Antibody mutations against a DUF1330 protein

The target is a DUF1330 domain-containing protein from Actinomycetes: MAAYVISEVEILNQTLADEYRRLAEASIHRYGGRYVVRGAQPEPVEGAWPPGRRLVIVEFPDMDRAKEWYASPEYAEALKMRQSALDRRLLFAEGLPE

The starting design is an antibody Fv: VH: QVQLQESGPGLVKPSETLSLTCTVSGFSISGAYIHWVRQAPGKGLEWLGVIIGDGYPLYNTPFTSRLTISVDTSKNQFSLKLSSVTAADTAVYYCARLWVAAFDHWGQGTLVTVSS VL: EIVLTQSPDFQSVTPKEKVTITCRASQSVDNRLHWYQQKPDQSPKLLIKHTNQLQSGIPSRFSGSGSGTDFTLTINSLEAEDAATYYCQQNARFPFTFGQGTKLEIK

A model of the two together, with the target as the first chain:
């Protein structure tokens, strides 16, 4: 079953966000992840969505791979600047069987 | 400069809870992960788990129901609790830092003996 | 779970000899294979990370090679202080696992 890493993101510092994304992207690909939504501004059809909040969704082959990615030394490099670069909520969600 | 030190009781009775603390210093815990590893006397090394994110624990499967790992960032302390212990849980318990690629620094280890 | 199998379990060696220790993984770990040295009553000490990257402060007589499932730790010109147990370890997949160990003794 695929796993999804779902992030709601606000950019706090554009320069640090650019570096974070470069490191994060490299780590995601190394662990078999792929972006399916990358920083899109959602269109709220029902309910409110804060202006400027972006949506990121990354698909991993399974939940273990997503967890291994998050705990990886490669992603840890991106995490060093994440709090200064972005304000975010990050969730793991297991997808349905094929 | 980088230091990890385990502490806790050396003797625990069967069926009780083993409780250990790892105190870290000399590095920022942001961007580094502290793992727990144990080694039974005369045996090999066994990975127990790690805590990530805002307190999200990842455990080795056999320990999922008995193991609790937590962190107090204000004290630079990581805690391990293992419930319902038996003689099979007698081991030296280590905390270790995963840095760059591998476990580059280990605590000295603390022996915990499970005995009546 | 990825099982790491080391060979040999034990080896008695003469100083100045070249020593080779192997580690075989039950499935690919890419380059996520690391080597540790442990002396009696001491903590493990990182020797080599990512298959072949020598850790700072480790003598150059230690080297590593391999990929995927087959890995080798080599000690060129063994010294008396190298008597220890050596472990390979993978962190490609959870749970992280260690080999069973290879004990080197000096003749």
């Amino acid at each position: 079953m695929a796993a999804y890493v779902i992030s709601e993101v606000e950019i706090l510092n554009q320069t640090l966000a650019d570096e974070y994304r470069r490191l994060a992207e490299a780590s995601i690909h190394r662990y078999g992840g792929r972006y399916v939504v990358r920083g899109a501004q959602p269109e709220p059809v029902e309910g409110a969505w804060p202006p400027g909040r972006r949506l990121v969704i990354v698909e991993f082959p399974d939940m273990d791979r997503a967890k291994e990615w998050y705990a990886s030394p490669e992603y840890a490099e991106a995490l060093k600047m994440r709090q200064s670069a972005l304000d975010r909520r990050l969730l793991f969600a297991e997808g349905l069987p094929e | 400069q980088v230091q990890l030190q385990e502490s806790g009781p050396g003797l625990v009775k069967p069926s009780e809870t083993l409780s250990l603390t790892c105190t870290v210093s000399g590095f920022s815990i942001s961007g580094a992960y502290i793992h727990w590893v144990r080694q039974a006397p005369g045996k090999g090394l066994e990975w127990l788990g790690v805590i990530i994110g805002d307190g999200y624990p990842l455990y080795n499967t056999p320990f999922t129901s008995r193991l609790t790992i937590s962190v107090d960032t204000s004290k630079n302390q990581f805690s391990l609790k293992l419930s319902s212990v038996t003689a099979a849980d007698t081991a030296v318990y280590y905390c270790a830092r995963l840095w760059v690629a591998a476990f580059d620094h280990w605590g000295q280890g603390t022996l915990v003996t499970v005995s009546s | 779970e990825i099982v790491l199998t080391q060979s040999p379990d034990f080896q008695s060696v003469t100083p100045k000899e070249k020593v080779t220790i192997t580690c075989r993984a039950s499935q690919s770990v890419d380059n996520r294979l690391h080597w540790y040295q442990q002396k009696p009553d001491q903590s493990p000490k990182l020797l080599i990370k990512h298959t072949n990257q020598l850790q700072s402060g480790i003598p150059s007589r230690f080297s590593g090679s391999g990929s995927g499932t087959d890995f080798t730790l080599t000690i060129n010109s063994l010294e008396a202080e190298d008597a220890a147990t050596y472990y390979c370890q993978q962190n490609a997949r959870f749970p992280f696992t260690f080999g069973q160990g290879t004990k080197l003794e000096i003749k």

The site is largely helical. The heavy chain (HC) covers target Tyr70, Ala71, Pro73 and Ala76 and reaches Lys67, Lys80 and the strand residue Phe92. The light chain (LC) meets charged residues, including Arg30, Glu68 and Glu74.

Residues without an HC or LC prefix belong to the target, and numbering is sequential along each chain. All structures and effects on binding come from computation, with nothing measured. Each mutant is built on and compared with the template, the best design so far.

Problem: What happens with HC Tyr56 to Val, HC Leu98 to Tyr and LC Phe94 to Asn?

Solution: Predicted binding weakens greatly, and the starting design stays the template. Originally, HC Tyr56 in CDR-H2 rests against Lys67 and Phe92, HC Leu98 in CDR-H3 against Pro73, and LC Phe94 in CDR-L3 against Lys67 and Glu68. The mutant cannot be placed reliably, so disrupted packing is only a plausible cause.

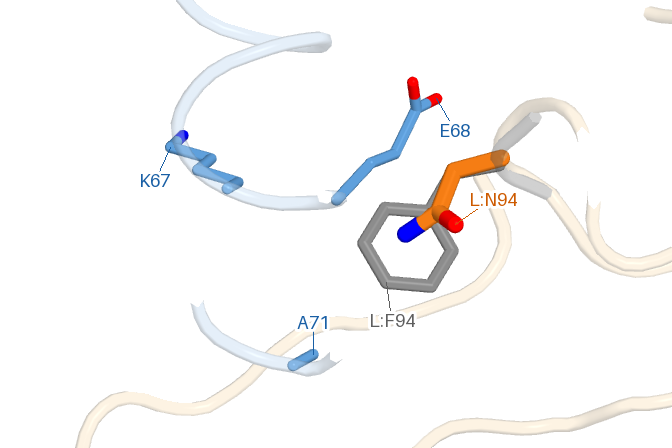
LC Phe94 to Asn is overlaid on the template's pose near Lys67, Glu68 and Ala71, with the old side chain gray, the new one orange and target residues blue. In every panel, a dashed line is a polar contact in that particular model; a bond that most other predictions lack is treated as absent in the text.

Problem: How does a mutant with HC Tyr56 to Phe, HC Val100 to Asp and HC Ala101 to Tyr fare?

Solution: It is far superior by the score and becomes the template. In CDR-H3, HC Val100 and HC Ala101 only graze Pro73, whereas HC Asp100 forms a salt bridge with Lys80, despite nearby Glu77, and HC Tyr101 lies across Pro73, Glu74 and Glu77. HC Phe56 adds Tyr70 to the existing contacts. As the antibody shifts, HC Ser30 gains a hydrogen bond to Gln83 and LC Asp30 a salt bridge to Arg30, though some LC contacts go. Fuller use of CDR-H3 probably helps, but no mutation is tested alone.

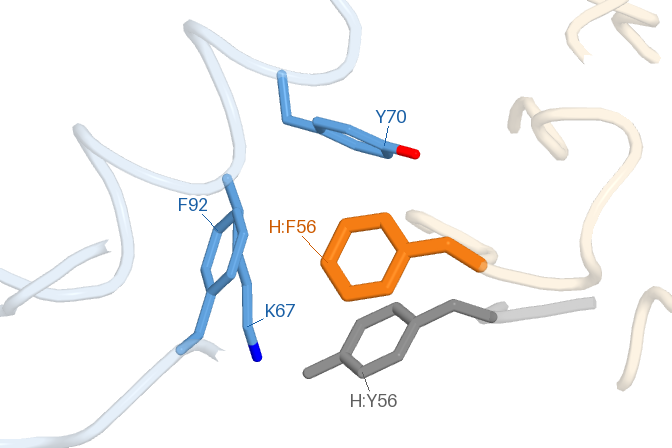
HC Tyr56 to Phe is shown with Lys67, Tyr70 and Phe92.

Problem: What follows from HC Ser30 to Phe with HC Leu58 to Ile?

Solution: The modelled interface deteriorates sharply, so neither is kept. In CDR-H1, HC Phe30 has no hydroxyl to maintain the hydrogen bond to Gln83. In CDR-H2, HC Ile58 retains Lys67 but loses Glu68. The pose also moves, drawing HC Tyr33 off Ala76 and Leu79 and HC Leu98 off Pro73, which may outweigh the LC contacts regained.

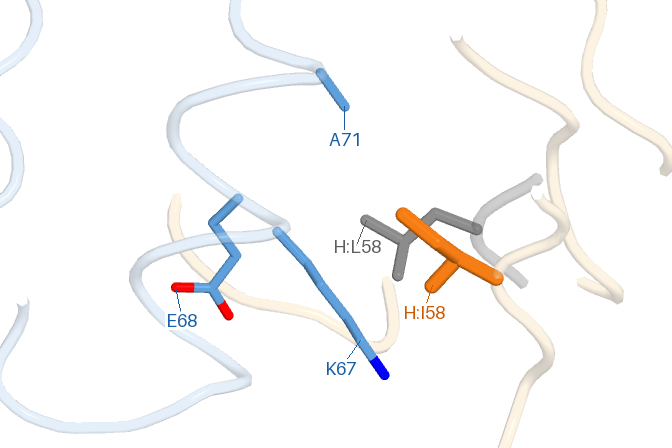
HC Leu58 to Ile is shown with Lys67, Glu68 and Ala71.

Problem: What is the effect of HC Tyr33 to Trp with LC Arg32 to Glu?

Solution: The pair is predicted to weaken binding and is dropped. HC Trp33 in CDR-H1 still touches Ala76 and Leu79 but loses the tyrosine's contact with Ala71 and its hydrogen bond to the Tyr70 backbone. In CDR-L1, LC Glu32 replaces a salt bridge to Glu74 with a meeting of like charges. Either change could be responsible.

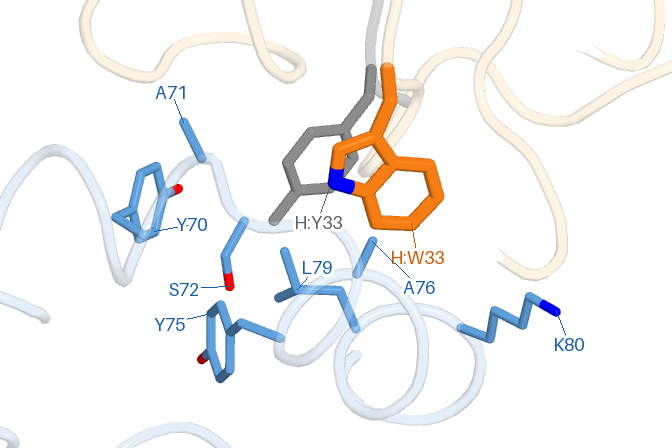
HC Tyr33 to Trp appears among Tyr70, Ala71, Ala76 and Leu79.

Problem: How do HC Tyr101 to Ser and LC Asp30 to Asn affect the design?

Solution: This mutant is far inferior by the score, and the template stands. No dependable pose emerges, but serine is presumably too small to span Pro73, Glu74 and Glu77, and neutral asparagine cannot preserve the salt bridge to Arg30.

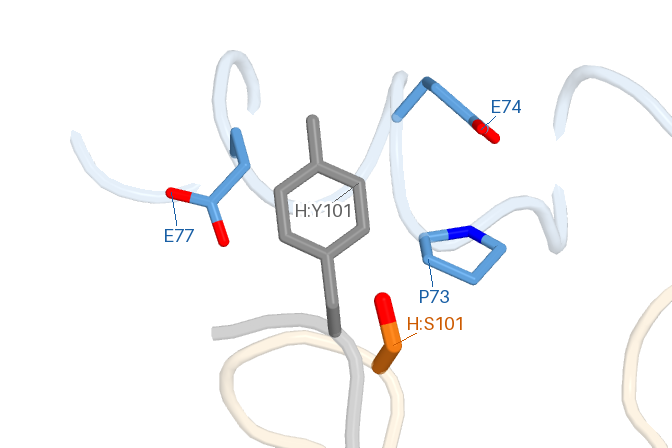
HC Tyr101 to Ser is shown with Pro73, Glu74 and Glu77.

Problem: What about HC Tyr33 to Met with HC Tyr101 to Pro?

Solution: Binding is expected to be much weaker, so both are discarded. The mutant's position on the target is uncertain. It gives up one aromatic ring over Ala71, Ala76 and Leu79 and another over Pro73, along with the hydrogen bond to Tyr70. Proline may also distort CDR-H3.

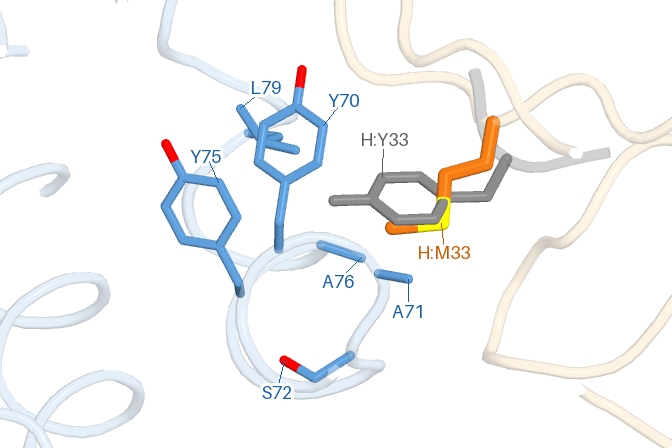
HC Tyr33 to Met appears among Tyr70, Ala71, Ala76 and Leu79.

Problem: What results from HC Val50 to Leu with HC Asp100 to Trp?

Solution: The modelled interface deteriorates badly, and the template is unchanged. HC Leu50 in CDR-H2 settles against Ala71, which valine only brushes. HC Trp100 lies against Glu77 and Lys80 but forfeits the salt bridge, suggesting that extra packing does not make up for a matched charge here.

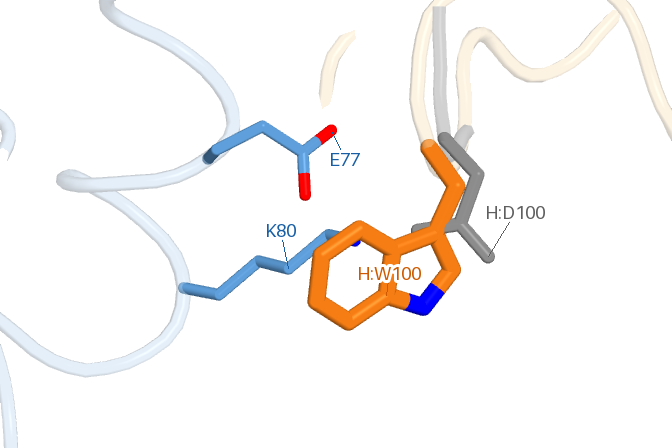
HC Asp100 to Trp is shown with Glu77 and Lys80.

Problem: How does HC Val50 to Phe with LC Phe94 to Leu compare?

Solution: It is about level by the score, so the template stays. HC Phe50 makes fuller contact with Ala71. LC Leu94 keeps the packing against Glu68 and Ala71 and adds a backbone hydrogen bond to Glu68. Elsewhere, LC Arg93 gains a salt bridge to Glu68 while LC Phe96 loses Pro73. Both nonpolar replacements may be tolerated, or their effects may cancel.

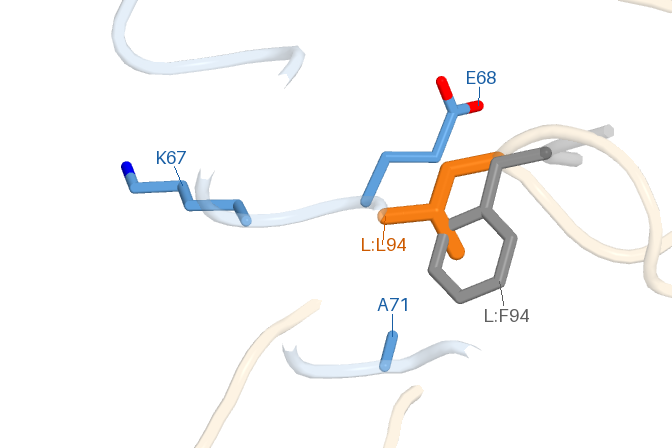
LC Phe94 to Leu is shown with Lys67, Glu68 and Ala71.

Problem: What do HC Gly31 to Thr, HC Phe56 to Leu and HC Leu98 to Phe do together?

Solution: They are predicted to weaken binding and are not retained. HC Thr31 in CDR-H1 loses glycine's glancing contact with Leu79, while HC Phe98 still meets Pro73. HC Leu56 keeps Phe92 but no longer reaches Lys67 or Tyr70, so a broad ring may suit that spot better.

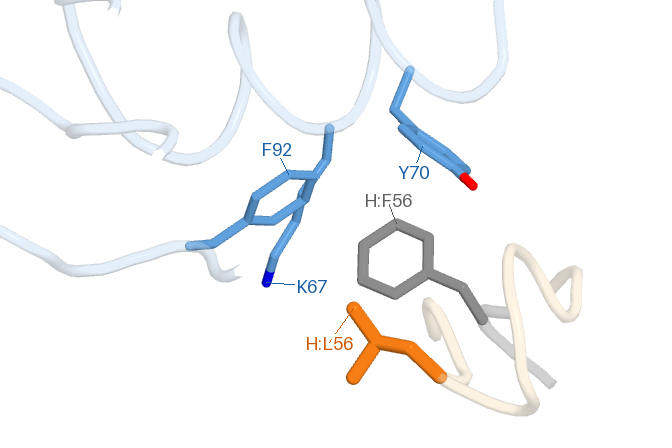
HC Phe56 to Leu is shown with Lys67, Tyr70 and Phe92.

Problem: What comes of HC Ser30 to His, HC Phe56 to Val and LC Asn91 to Tyr?

Solution: By the score, the mutant is much inferior and is set aside. HC His30 loses the hydrogen bond to Gln83, and the short HC Val56 has no lasting contact with the target. LC Tyr91 in CDR-L3 touches Pro73 as asparagine does, but LC Asp30 loses its salt bridge to Arg30. These losses probably add up.

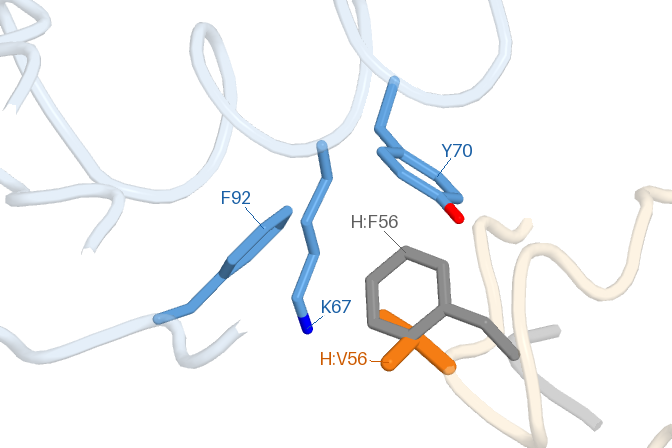
HC Phe56 to Val is shown with Lys67, Tyr70 and Phe92.

Problem: How does the design respond to HC Phe56 to Tyr with HC Leu98 to Tyr?

Solution: Predicted binding falls steeply, and the template holds. Without a trustworthy pose, the contacts cannot explain why. HC Tyr98 also occurs in the first mutant, so a bulky, polar side chain may fit poorly where leucine meets Pro73.

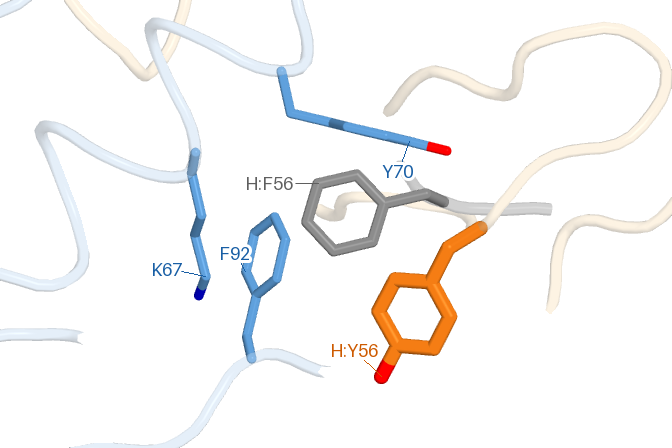
HC Phe56 to Tyr is shown with Lys67, Tyr70 and Phe92.

Problem: How does it respond to HC Ile52 to Val with HC Phe56 to Tyr?

Solution: The modelled interface improves, making this mutant the template. HC Val52 in CDR-H2 keeps Tyr70 but lets go of Ala71, and HC Tyr56 touches the same residues as phenylalanine. These contacts do not explain the gain. Tyrosine is evidently acceptable at HC 56 here, which casts further suspicion on HC Tyr98 in the previous mutant.

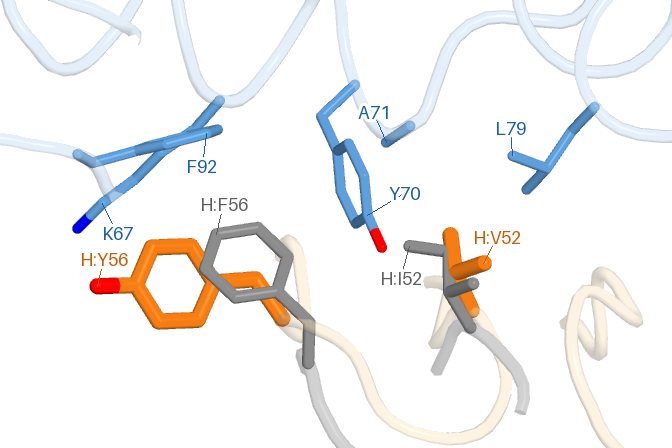
HC Phe56 to Tyr and HC Ile52 to Val appear with Lys67, Tyr70, Ala71, Leu79 and Phe92.

Problem: What is the effect of LC Arg32 to Val with LC Ala92 to Phe?

Solution: The pair is inferior by the score and is left behind. LC Val32 touches Pro73 and removes the like charge near Arg30, but sacrifices the salt bridge to Glu74. LC Phe92 in CDR-L3 leans on Tyr31, and its backbone hydrogen bond moves from Arg30 to Arg65. The missing salt bridge is a plausible cause, shared with the LC Glu32 mutant.

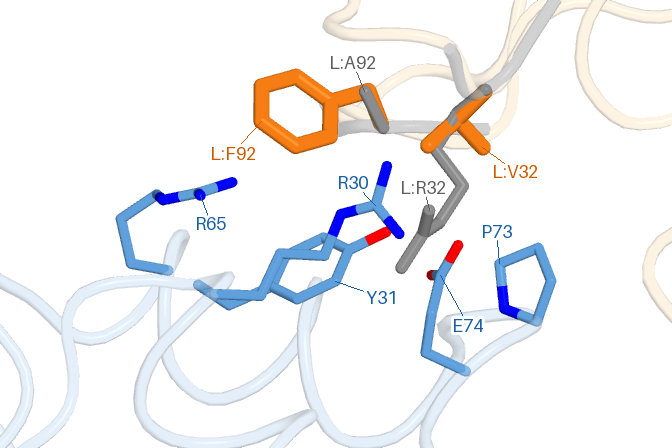
LC Ala92 to Phe and LC Arg32 to Val appear near Arg30, Tyr31, Arg65, Pro73 and Glu74, with the template overlaid on the mutant's pose.

Problem: What happens with HC Val52 to Leu, HC Tyr56 to Glu and LC Phe94 to Arg?

Solution: They are predicted to weaken binding severely, and none is kept. The mutant has no reliable placement. In the template, HC Val52 and HC Tyr56 both meet Tyr70, and LC Phe94 covers Glu68, Ala71 and Ser72. Charged side chains probably substitute poorly for these rings, even with oppositely charged Lys67 and Glu68 nearby.

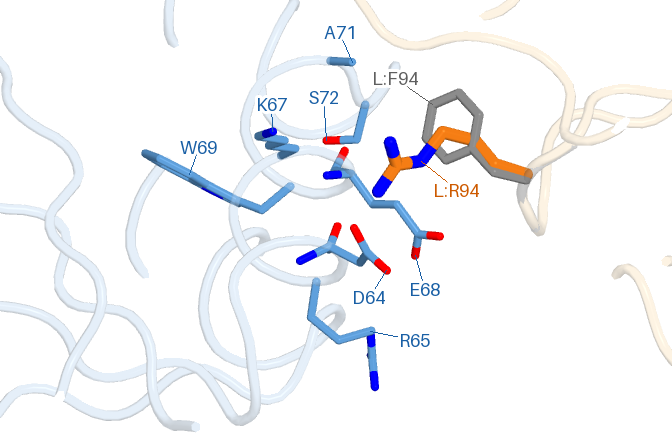
LC Phe94 to Arg is overlaid on the template's pose near Lys67, Glu68, Ala71 and Ser72.

Problem: What follows from HC Asp54 to Asn with HC Tyr56 to Phe?

Solution: The pair is predicted to strengthen binding and is carried forward. HC Asp54 in CDR-H2 has no consistent target partner, whereas HC Asn54 hydrogen-bonds to Tyr70. HC Phe56 preserves the contacts with Lys67, Tyr70 and Phe92. The amide, which can donate as well as accept hydrogen bonds, may explain the gain, although the two mutations are not separated.

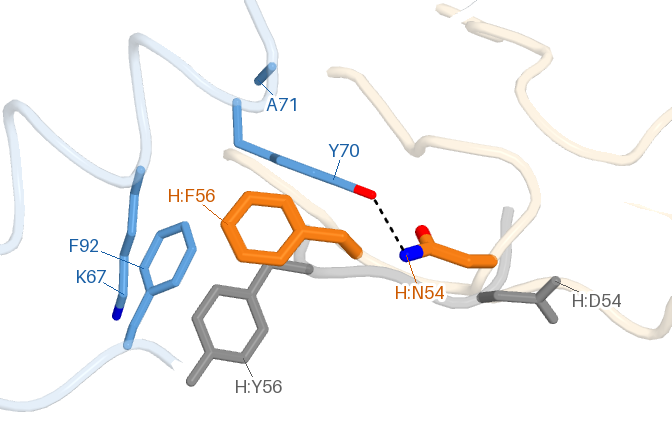
HC Tyr56 to Phe and HC Asp54 to Asn appear with Lys67, Tyr70, Ala71 and Phe92.

This last mutant is the best overall, far superior to the start by the score: VH: QVQLQESGPGLVKPSETLSLTCTVSGFSISGAYIHWVRQAPGKGLEWLGVIVGNGFPLYNTPFTSRLTISVDTSKNQFSLKLSSVTAADTAVYYCARLWDYAFDHWGQGTLVTVSS VL: EIVLTQSPDFQSVTPKEKVTITCRASQSVDNRLHWYQQKPDQSPKLLIKHTNQLQSGIPSRFSGSGSGTDFTLTINSLEAEDAATYYCQQNARFPFTFGQGTKLEIK

Its interface is modelled with confidence, and it differs from the start by HC Val52, HC Asn54, HC Phe56, HC Asp100 and HC Tyr101.

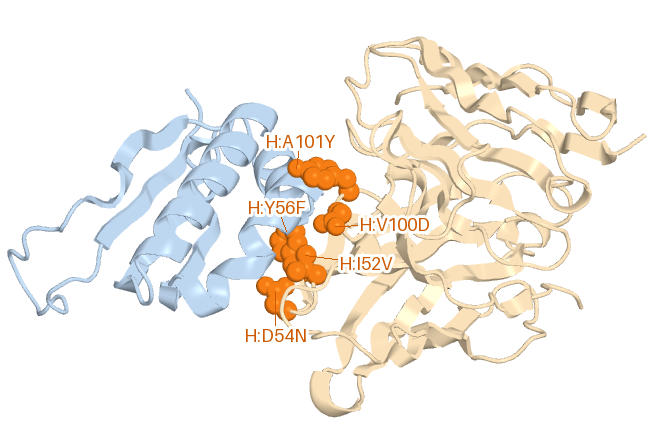
The final complex shows the target in pale blue, the antibody in pale orange and side chains that differ from the start as orange spheres.

For this target, the predictions favor nonpolar packing bordered by matched polar partners, though combined mutations leave each position's share uncertain. The packing calls for HC Tyr33 over Ala71, Ala76 and Leu79, HC Tyr101 and HC Leu98 at Pro73, and Phe or Tyr at HC 56 against Lys67, Tyr70 and Phe92. HC Val52 and a nonpolar residue at LC 94 complete it. Around it, the favored salt bridges join HC Asp100 to Lys80, LC Asp30 to Arg30 and LC Arg32 to Glu74, while HC Ser30 and HC Asn54 hydrogen-bond to Gln83 and Tyr70, respectively. The predictions disfavor trading these polar links for bulk, putting smaller or charged residues at HC 56, and placing an aromatic ring, especially tyrosine, at HC 98.